The target is a YdhG-like domain-containing protein from Weeksellaceae.

Target sequence: MMKTFEDYFSQFDEELIDKLETIRSEIKKEIPEATECIKYLMPTFVYETKNLIHFAAFTNHIGLYPGPEAVAFLERELSNYKTSKGAIQIPLEDDIHLDLIKKIVQHAKERILKTTKTTNK

Starting nanobody, numbered sequentially along the chain: QLQLVESGGGLVQAGGSLRLSCTASGSTFIMGWFRQGPGKEREFVASITNDGRSTYYVDSVKGRFTISRDNAKNTLYLQMNSLKSEDTAVYYCAAVVLKGDGFSEHWGKGTRVTVSS

Backbone model:
């Protein structure tokens, strides 16, 4: 059964695995409290019981799915990427920009914290 | 409302082959096959992304089953070769859809596969 990021990554060549591991490592560095699982058939980080970000590999890009709030907030930083409401496409020929990953997941973390504090009050 | 309709199930002898199909009523983001054997929980079998790049198989079917899709027909396939009695199950098509601000899961009603010895 596909249960881990390693299970998911095992289907790809080394170059793509390296890019996926780079994204994984940066998210773990920025949000060490987040846990890894597979949801919607994709690698998923969970923070405070909420989905922080999903990501997956495609023919010509890696998709990042932090939700619509992060995509809208970072509209300027994402201007050179193909995006939709909750989705970002990182072309495989591009380098992984670690500062961008950092900004995406920090915003997603802050959104989750604001929602959790509002709900628990 | 996304609809998923499976077909191609049936009775087959061990060592035989069968091809399952699943037609979706619209575009999907990721599709997969799950199965539920008699008295067992539903288990993952295989998945594929919309562009075909990311395919994954549970270990018990690797080398025997091949997942594929035809986006022009919104159709998912599972080619099952070298079938074993333990492959007997109802096979369910699953689809993940990304619409607007979120993901949703959708399931077909299933198609029965019986592998006789």
């Amino acid at each position: 059964m596909m249960k881990t990021f390693e299970d998911y990554f095992s289907q790809f060549d080394e170059e793509l695995i390296d890019k996926l591991e780079t994204i994984r490592s940066e998210i773990k560095k920025e949000i060490p409290e987040a846990t890894e699982c597979i949801k919607y058939l994709m690698p998923t980080f969970v923070y405070e019981t909420k989905n922080l970000i999903h990501f997956a590999a495609f023919t010509n890009h890696i998709g990042l799915y932090p939700g619509p709030e992060a995509v809208a907030f970072l509209e300027r930083e994402l201007s050179n990427y193909k995006t939709s409401k909750g989705a970002i496409q990182i072309p495989l020929e591009d380098d992984i920009h670690l500062d961008l990953i950092k900004k995406i997941v920090q915003h997603a973390k802050e959104r989750i914290l604001k929602t959790t504090k509002t709900t628990n009050k | 409302q996304l609809q998923l309709v499976e077909s191609g199930g049936g009775l087959v002898q061990a060592g035989g082959s069968l091809r399952l199909s699943c037609t979706a009523s619209g575009s999907t983001f990721i599709m997969g096959w799950f199965r539920q054997g008699p008295g067992k929980e539903r288990e993952f079998v295989a998945s594929i992304t919309n562009d075909g790049r990311s395919t994954y198989y549970v270990d018990s079917v690797k080398g025997r089953f091949t997942i594929s899709r035809d986006n022009a027909k919104n159709t998912l396939y599972l080619q099952m070769n070298s079938l074993k009695s333990e492959d007997t199950a109802v096979y369910y098509c699953a689809a993940v859809v990304l619409k607007g601000d979120g993901f949703s899961e959708h399931w077909g009603k299933g198609t029965r596969v019986t592998v006789s010895s």

All structures here are predictions, and every binding outcome is computed from their interfaces rather than measured.

Q: How does the nanobody fare with threonine in place of Asn50, serine in place of Asp51 and aspartate in place of Gly100?

A: It ranks lower, so the starting design remains the baseline. Asp51, in the binder's CDR2 loop, rests against target Phe58 and Thr59 and hydrogen-bonds to both the backbone and side chain of Thr59. The shorter serine loses both bonds, a likely cause of the decline. Binder position 50 has little contact to lose, while Asp100 in CDR3 gains contact with target Lys85.

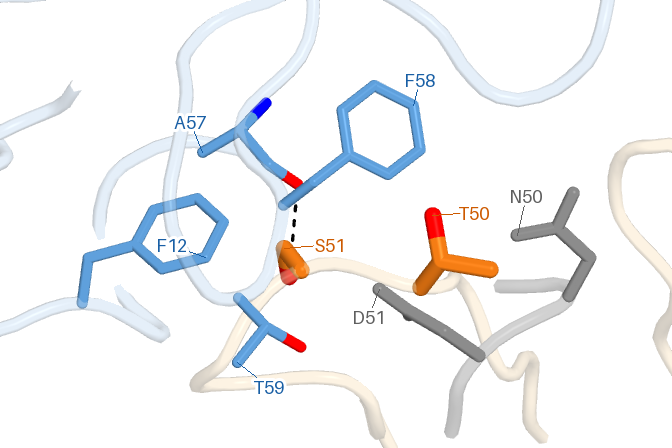
Serine in place of Asp51 and threonine in place of Asn50 near target Phe58 and Thr59, with the old binder overlaid on the new pose (old side chains gray, new orange, target blue). Each close-up shows one of several predicted models, with close polar atoms joined by dashes; a bond that most other predictions lack is treated as absent in the text.

Q: What about tyrosine in place of Phe29 and leucine in place of Val96?

A: This variant is a far poorer predicted binder. In the baseline, CDR1 residue Phe29 lies against target Met42, Phe58 and Tyr65, and CDR3 residue Val96 meets target Tyr40. Both mutations add bulk and might crowd these surfaces, but the variant cannot be placed reliably, so its contacts are unknown.

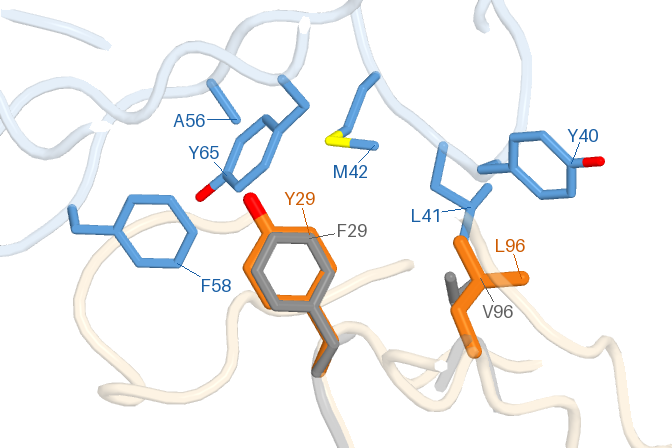
Tyrosine in place of Phe29 and leucine in place of Val96, overlaid on the earlier pose near target Tyr40, Met42, Phe58 and Tyr65.

Q: What follows from arginine in place of Thr49 and glutamine in place of Phe103?

A: The pair is predicted to weaken binding greatly, and no dependable bound arrangement emerges. The baseline's Thr49 contacts target Phe58, while its Phe103 sits among target Tyr40, Met42, His54 and Tyr65. Flexible polar side chains plausibly suit these largely aromatic surroundings poorly, though either mutation could be responsible.

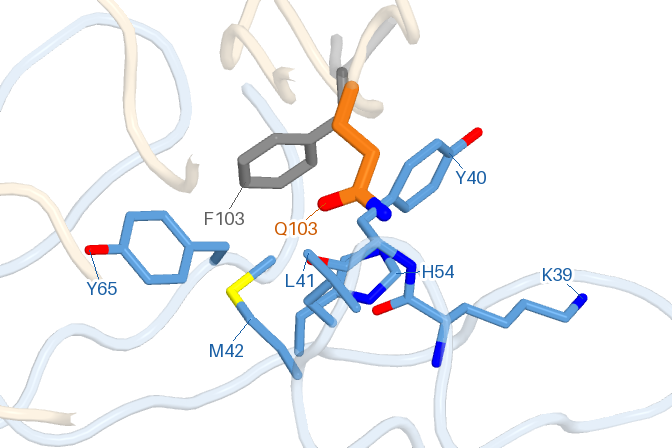
Glutamine in place of Phe103, overlaid on the earlier pose beside target Tyr40, Met42, His54 and Tyr65.

Q: How does phenylalanine in place of both Asp51 and Val96 compare?

A: It is computed to be unfavorable. The binder's Phe96 keeps target Tyr40 and also reaches Leu41, but binder Glu105 loses its contact with Tyr40. The Phe51 ring cannot reproduce aspartate's hydrogen bonds and only grazes target Thr59. These losses seem to outweigh the added packing.

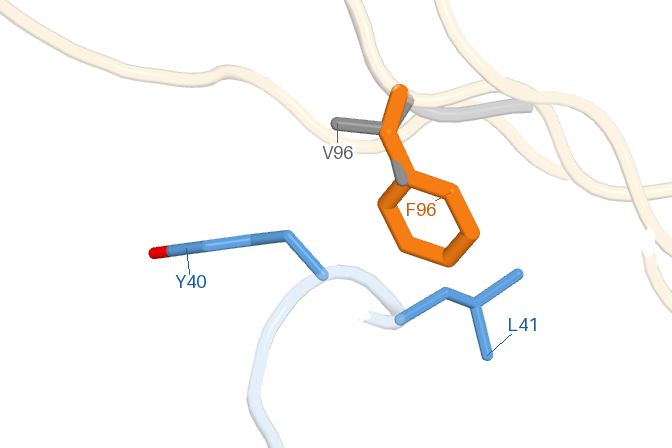
Phenylalanine in place of Val96 beside target Tyr40 and Leu41.

Q: What happens with threonine in place of Ser54 and phenylalanine in place of Leu98?

A: The variant ranks far higher and becomes the baseline. Where Leu98 meets only target Tyr65, the broader ring also covers Gly86 and Ala87. Binder Thr54 stays against target Phe12, though serine's hydrogen bond to the target's Ala57 backbone is gone. Nearby, binder Tyr56 gains contact with target Tyr8 and Gln11. Fuller packing in both regions may explain the gain, but neither mutation is tested alone.

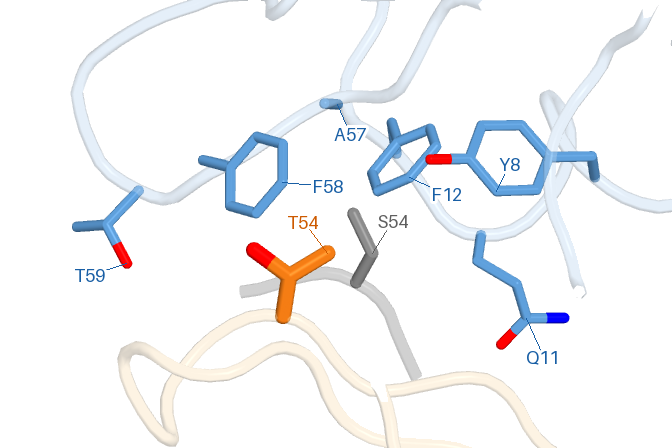
Threonine in place of Ser54 near target Tyr8, Gln11, Phe12 and Ala57.

Q: What is the effect of asparagine in place of Ser47, with leucine in place of both Tyr56 and Val96?

A: These mutations are predicted to be strongly deleterious. Tyr56, just past the CDR2 loop, spans target Met2, Asp7, Tyr8 and Gln11 and hydrogen-bonds to the Asp7 backbone. Leucine trades all this for target Phe12. The binder shifts, its Ile30 leaves target Leu41, and its Asn47 only brushes target Phe58, although Leu96 retains target Tyr40. Losing the hold on the target's N-terminal helix probably contributes.

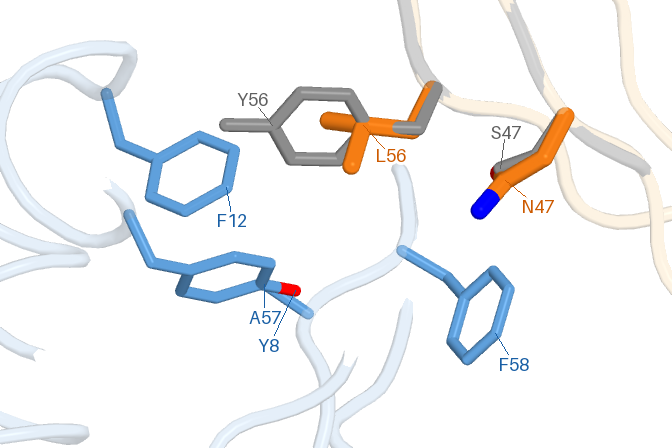
Leucine in place of Tyr56 and asparagine in place of Ser47 near target Tyr8, Phe12 and Phe58, with the old binder overlaid on the new pose.

Q: Where does a variant with lysine in place of Arg53 and phenylalanine in place of Gly100 rank?

A: It ranks about level, and the baseline stays. Lysine keeps the positive charge in CDR2 but has less contact with target Thr59. Phe100 finds no stable partner and gives up glycine's backbone hydrogen bond to target Gly86. Binder Val96 gains contact with target Leu41, which may offset these losses.

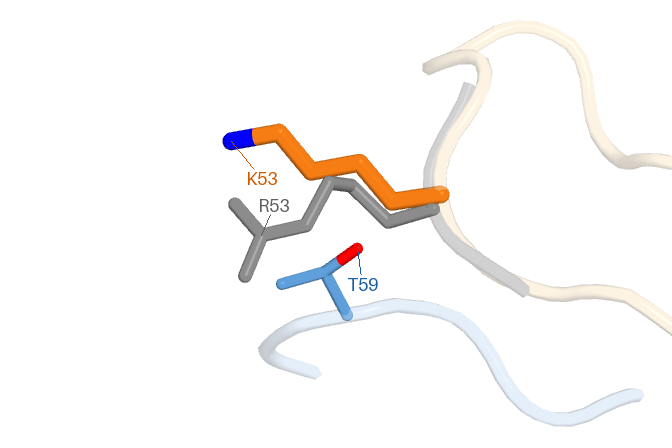
Lysine in place of Arg53 beside target Thr59.

Q: And arginine in place of Asn50, together with tyrosine in place of Phe103?

A: Predicted binding weakens sharply, and the variant's placement is uncertain. Tyrosine adds only a hydroxyl, but that group might be hard to accommodate among target Tyr40, Met42, His54 and Tyr65. Alternatively, a long, charged arginine may be disruptive where Asn50 merely skims target Phe58.

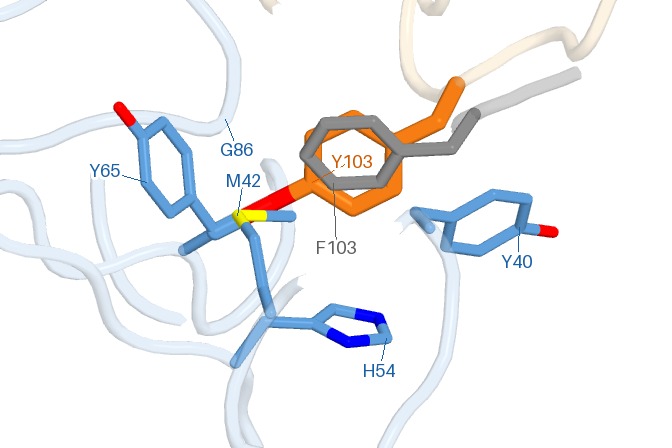
Tyrosine in place of Phe103 with target Tyr40, Met42, His54 and Tyr65.

Q: What comes of methionine in place of Phe29, valine in place of Ser47 and asparagine in place of Asp51?

A: The result is a much poorer predicted binder. Met29 loses target Met42 and hardly reaches Phe58 and Tyr65, suggesting that hydrophobicity without the ring's shape is not enough. Asn51 keeps the bond to the target's Thr59 side chain but loses the one to its backbone. Val47, like serine, has only slight contact with target Leu41, and the binder's framework residue Phe44 comes away from that leucine.

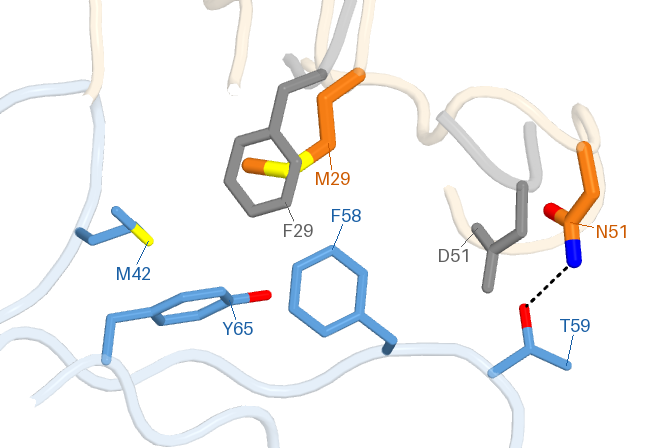
Methionine in place of Phe29 and asparagine in place of Asp51 near target Met42, Phe58, Thr59 and Tyr65.

Q: How does the design respond to arginine in place of Phe29, tyrosine in place of Ile30 and phenylalanine in place of Ser104?

A: It ranks far lower, with no trustworthy model of the complex. The baseline's Phe29 and Ile30 together cover target Leu41, Met42, Phe58 and Tyr65. Putting a charge and a bulkier neighbor on this hydrophobic patch is probably costly. Binder Ser104 has only marginal contact with target Tyr40, and the part its replacement plays is unclear.

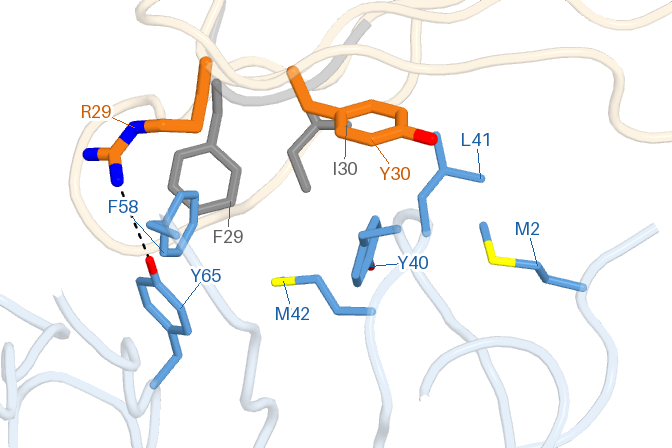
Tyrosine in place of Ile30 and arginine in place of Phe29 near target Leu41, Met42, Phe58 and Tyr65.

Q: What about glutamine in place of Tyr56, histidine in place of Phe98 and aspartate in place of Gly100?

A: The combination is predicted to be beneficial, and all three mutations enter the baseline. Gln56 gives up target Asp7 but keeps Met2, Tyr8 and Gln11, hydrogen-bonding to the Tyr8 backbone and to Gln11. The backbone of binder Tyr57 also bonds to that glutamine. His98 makes less contact than phenylalanine, while Asp100 exchanges the backbone bond with target Gly86 for contact with the oppositely charged Lys85. The new polar interactions plausibly outweigh the lost packing.

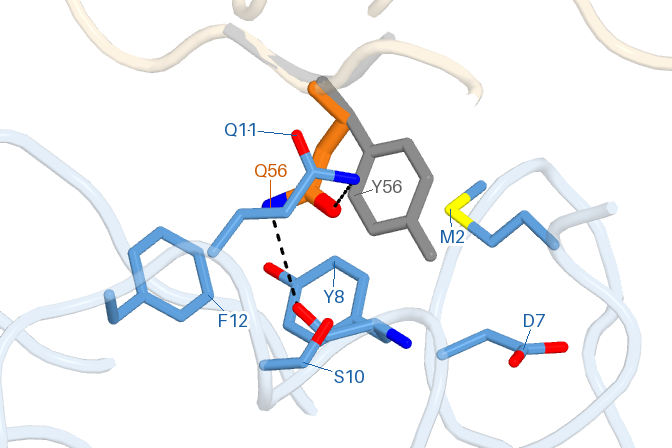
Glutamine in place of Tyr56 among target Met2, Asp7, Tyr8 and Gln11.

Q: How do leucine in place of His98 and glycine in place of Asp101 fare?

A: They are predicted to be neutral and are not kept. Leu98 restores packing against target Tyr65. Gly101 lightly touches target Gly67, Pro68, Lys85 and Gly86, where aspartate only grazes Pro68. This stretch of CDR3 may be tolerant, or the two effects may cancel.

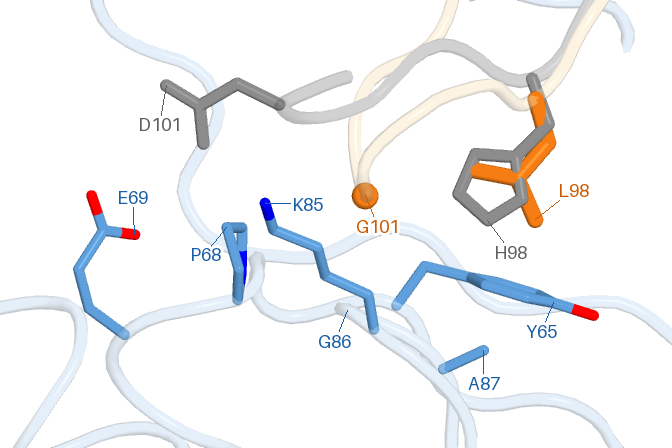
Leucine in place of His98 and glycine in place of Asp101 near target Tyr65, Pro68, Lys85 and Gly86.

Q: What if lysine in place of Arg53 accompanies glycine in place of Asp101?

A: This is a better predicted binder and the new baseline. Lys53 loosens the contact with target Thr59, and Gly101 again skims the target around Pro68 and Gly86, so the contacts do not explain the gain. Glycine might let CDR3 settle more easily, but each mutation has also appeared in a neutral pair, and neither can take sole credit.

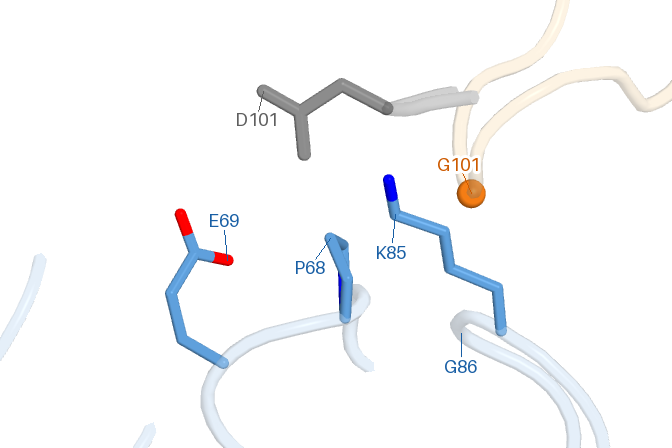
Glycine in place of Asp101 near target Pro68, Glu69, Lys85 and Gly86.

Q: What results from valine in place of Asp51 and glutamine in place of Asp100?

A: The change is computed to be unfavorable. Nonpolar Val51 loses both hydrogen bonds to target Thr59 and only brushes Phe58 and His61. New bonds form from the binder's Gly52 backbone to target Thr59 and from Gln100 to target Lys85, but apparently do not compensate.

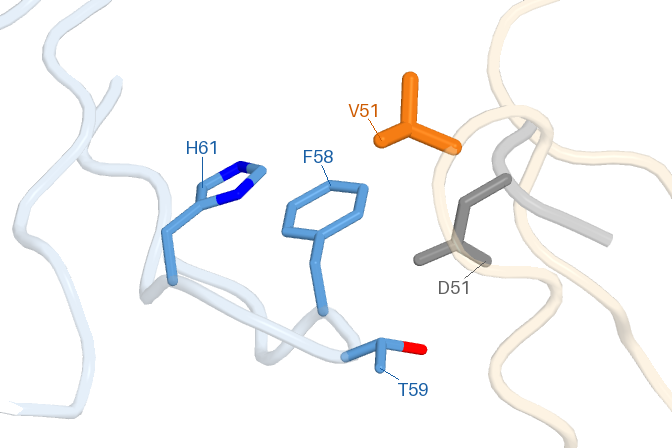
Valine in place of Asp51 beside target Phe58, Thr59 and His61.

Q: How does tyrosine in place of both Phe29 and Ser47 compare with the baseline?

A: It ranks lower. Tyr29 keeps target Phe58 and Tyr65, even hydrogen-bonding to the latter, but loses Met42. Tyr47 reaches target Met2 and Tyr8, while binder Gln56 loses its contact with Met2 and its bond to target Gln11, suggesting that the two side chains compete for space. Closer contact between binder Lys53 and target Thr59 does not appear to make up the difference.

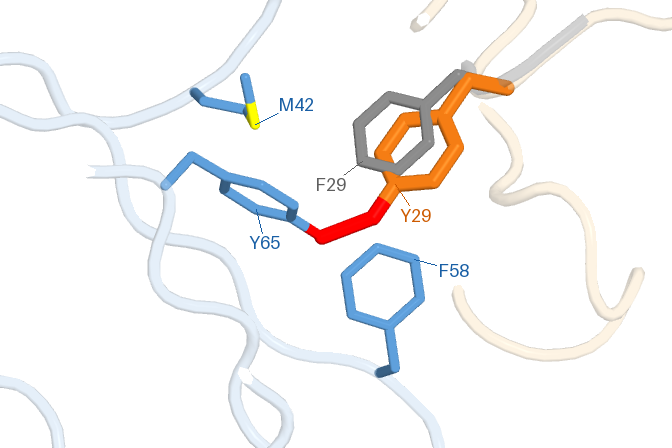
Tyrosine in place of Phe29 with target Met42, Phe58 and Tyr65.

Q: What happens with arginine in place of Phe29 and lysine in place of Asp51?

A: Binding is predicted to weaken greatly. Arg29 retains target Phe58 but loses Met42 and Tyr65, and Lys51 makes neither of aspartate's bonds to target Thr59. Long, positive side chains seem ill suited to one or both sites.

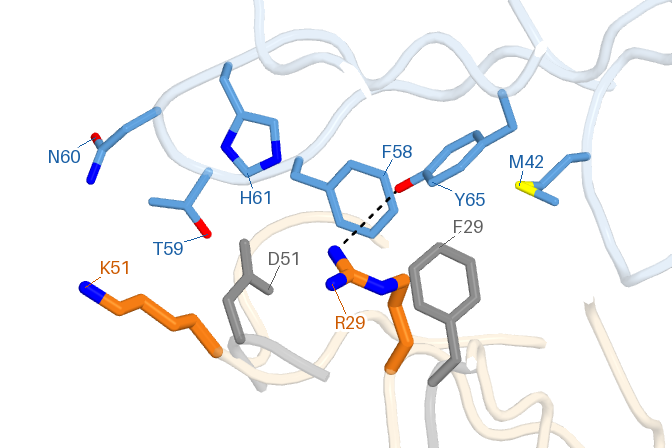
Arginine in place of Phe29 and lysine in place of Asp51 near target Met42, Phe58, Thr59 and Tyr65.

The best design overall is a far better predicted binder than the start, and its interface is modelled with confidence. It carries lysine in place of Arg53, threonine in place of Ser54, glutamine in place of Tyr56, histidine in place of Leu98, aspartate in place of Gly100 and glycine in place of Asp101.

Final sequence: QLQLVESGGGLVQAGGSLRLSCTASGSTFIMGWFRQGPGKEREFVASITNDGKTTQYVDSVKGRFTISRDNAKNTLYLQMNSLKSEDTAVYYCAAVVHKDGGFSEHWGKGTRVTVSS

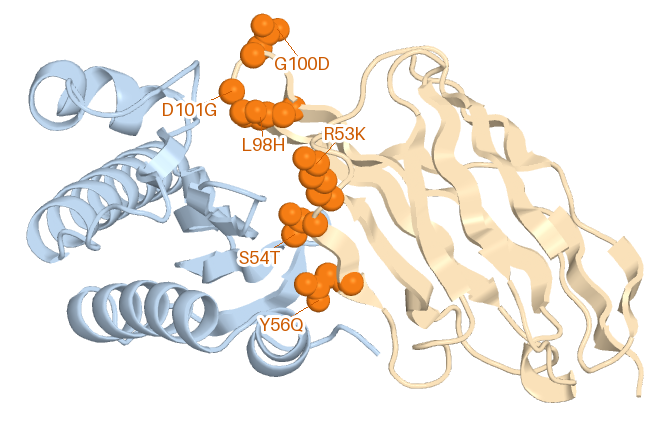
The whole final complex, with the target pale blue, the binder pale orange and side chains that differ from the start as orange spheres.

Against this target, the predictions favor a hydrophobic center with well-placed hydrogen bonds around it. Binder Phe29 and Phe103, supported by Ile30, Phe44, Thr49 and Val96, cover the target surface formed by Tyr40, Leu41, Met42, His54, Phe58 and Tyr65. At the edges, the favored binder has aspartate at 51 to bond with target Thr59, threonine at 54 against target Phe12, and glutamine at 56 to bond with target Tyr8 and Gln11. CDR3 allows more choice: leucine, phenylalanine and, in the final model, histidine at 98 all reach target Tyr65, and aspartate at 100 and glycine at 101 each belong to a higher-ranking combination.

The predictions argue against replacing either central phenylalanine, even with tyrosine, and against giving up Asp51, enlarging Ser47 or Val96, or putting leucine at 56. Every variant with one of these changes ranks lower, although each carries other mutations too, so the individual preferences remain inferences.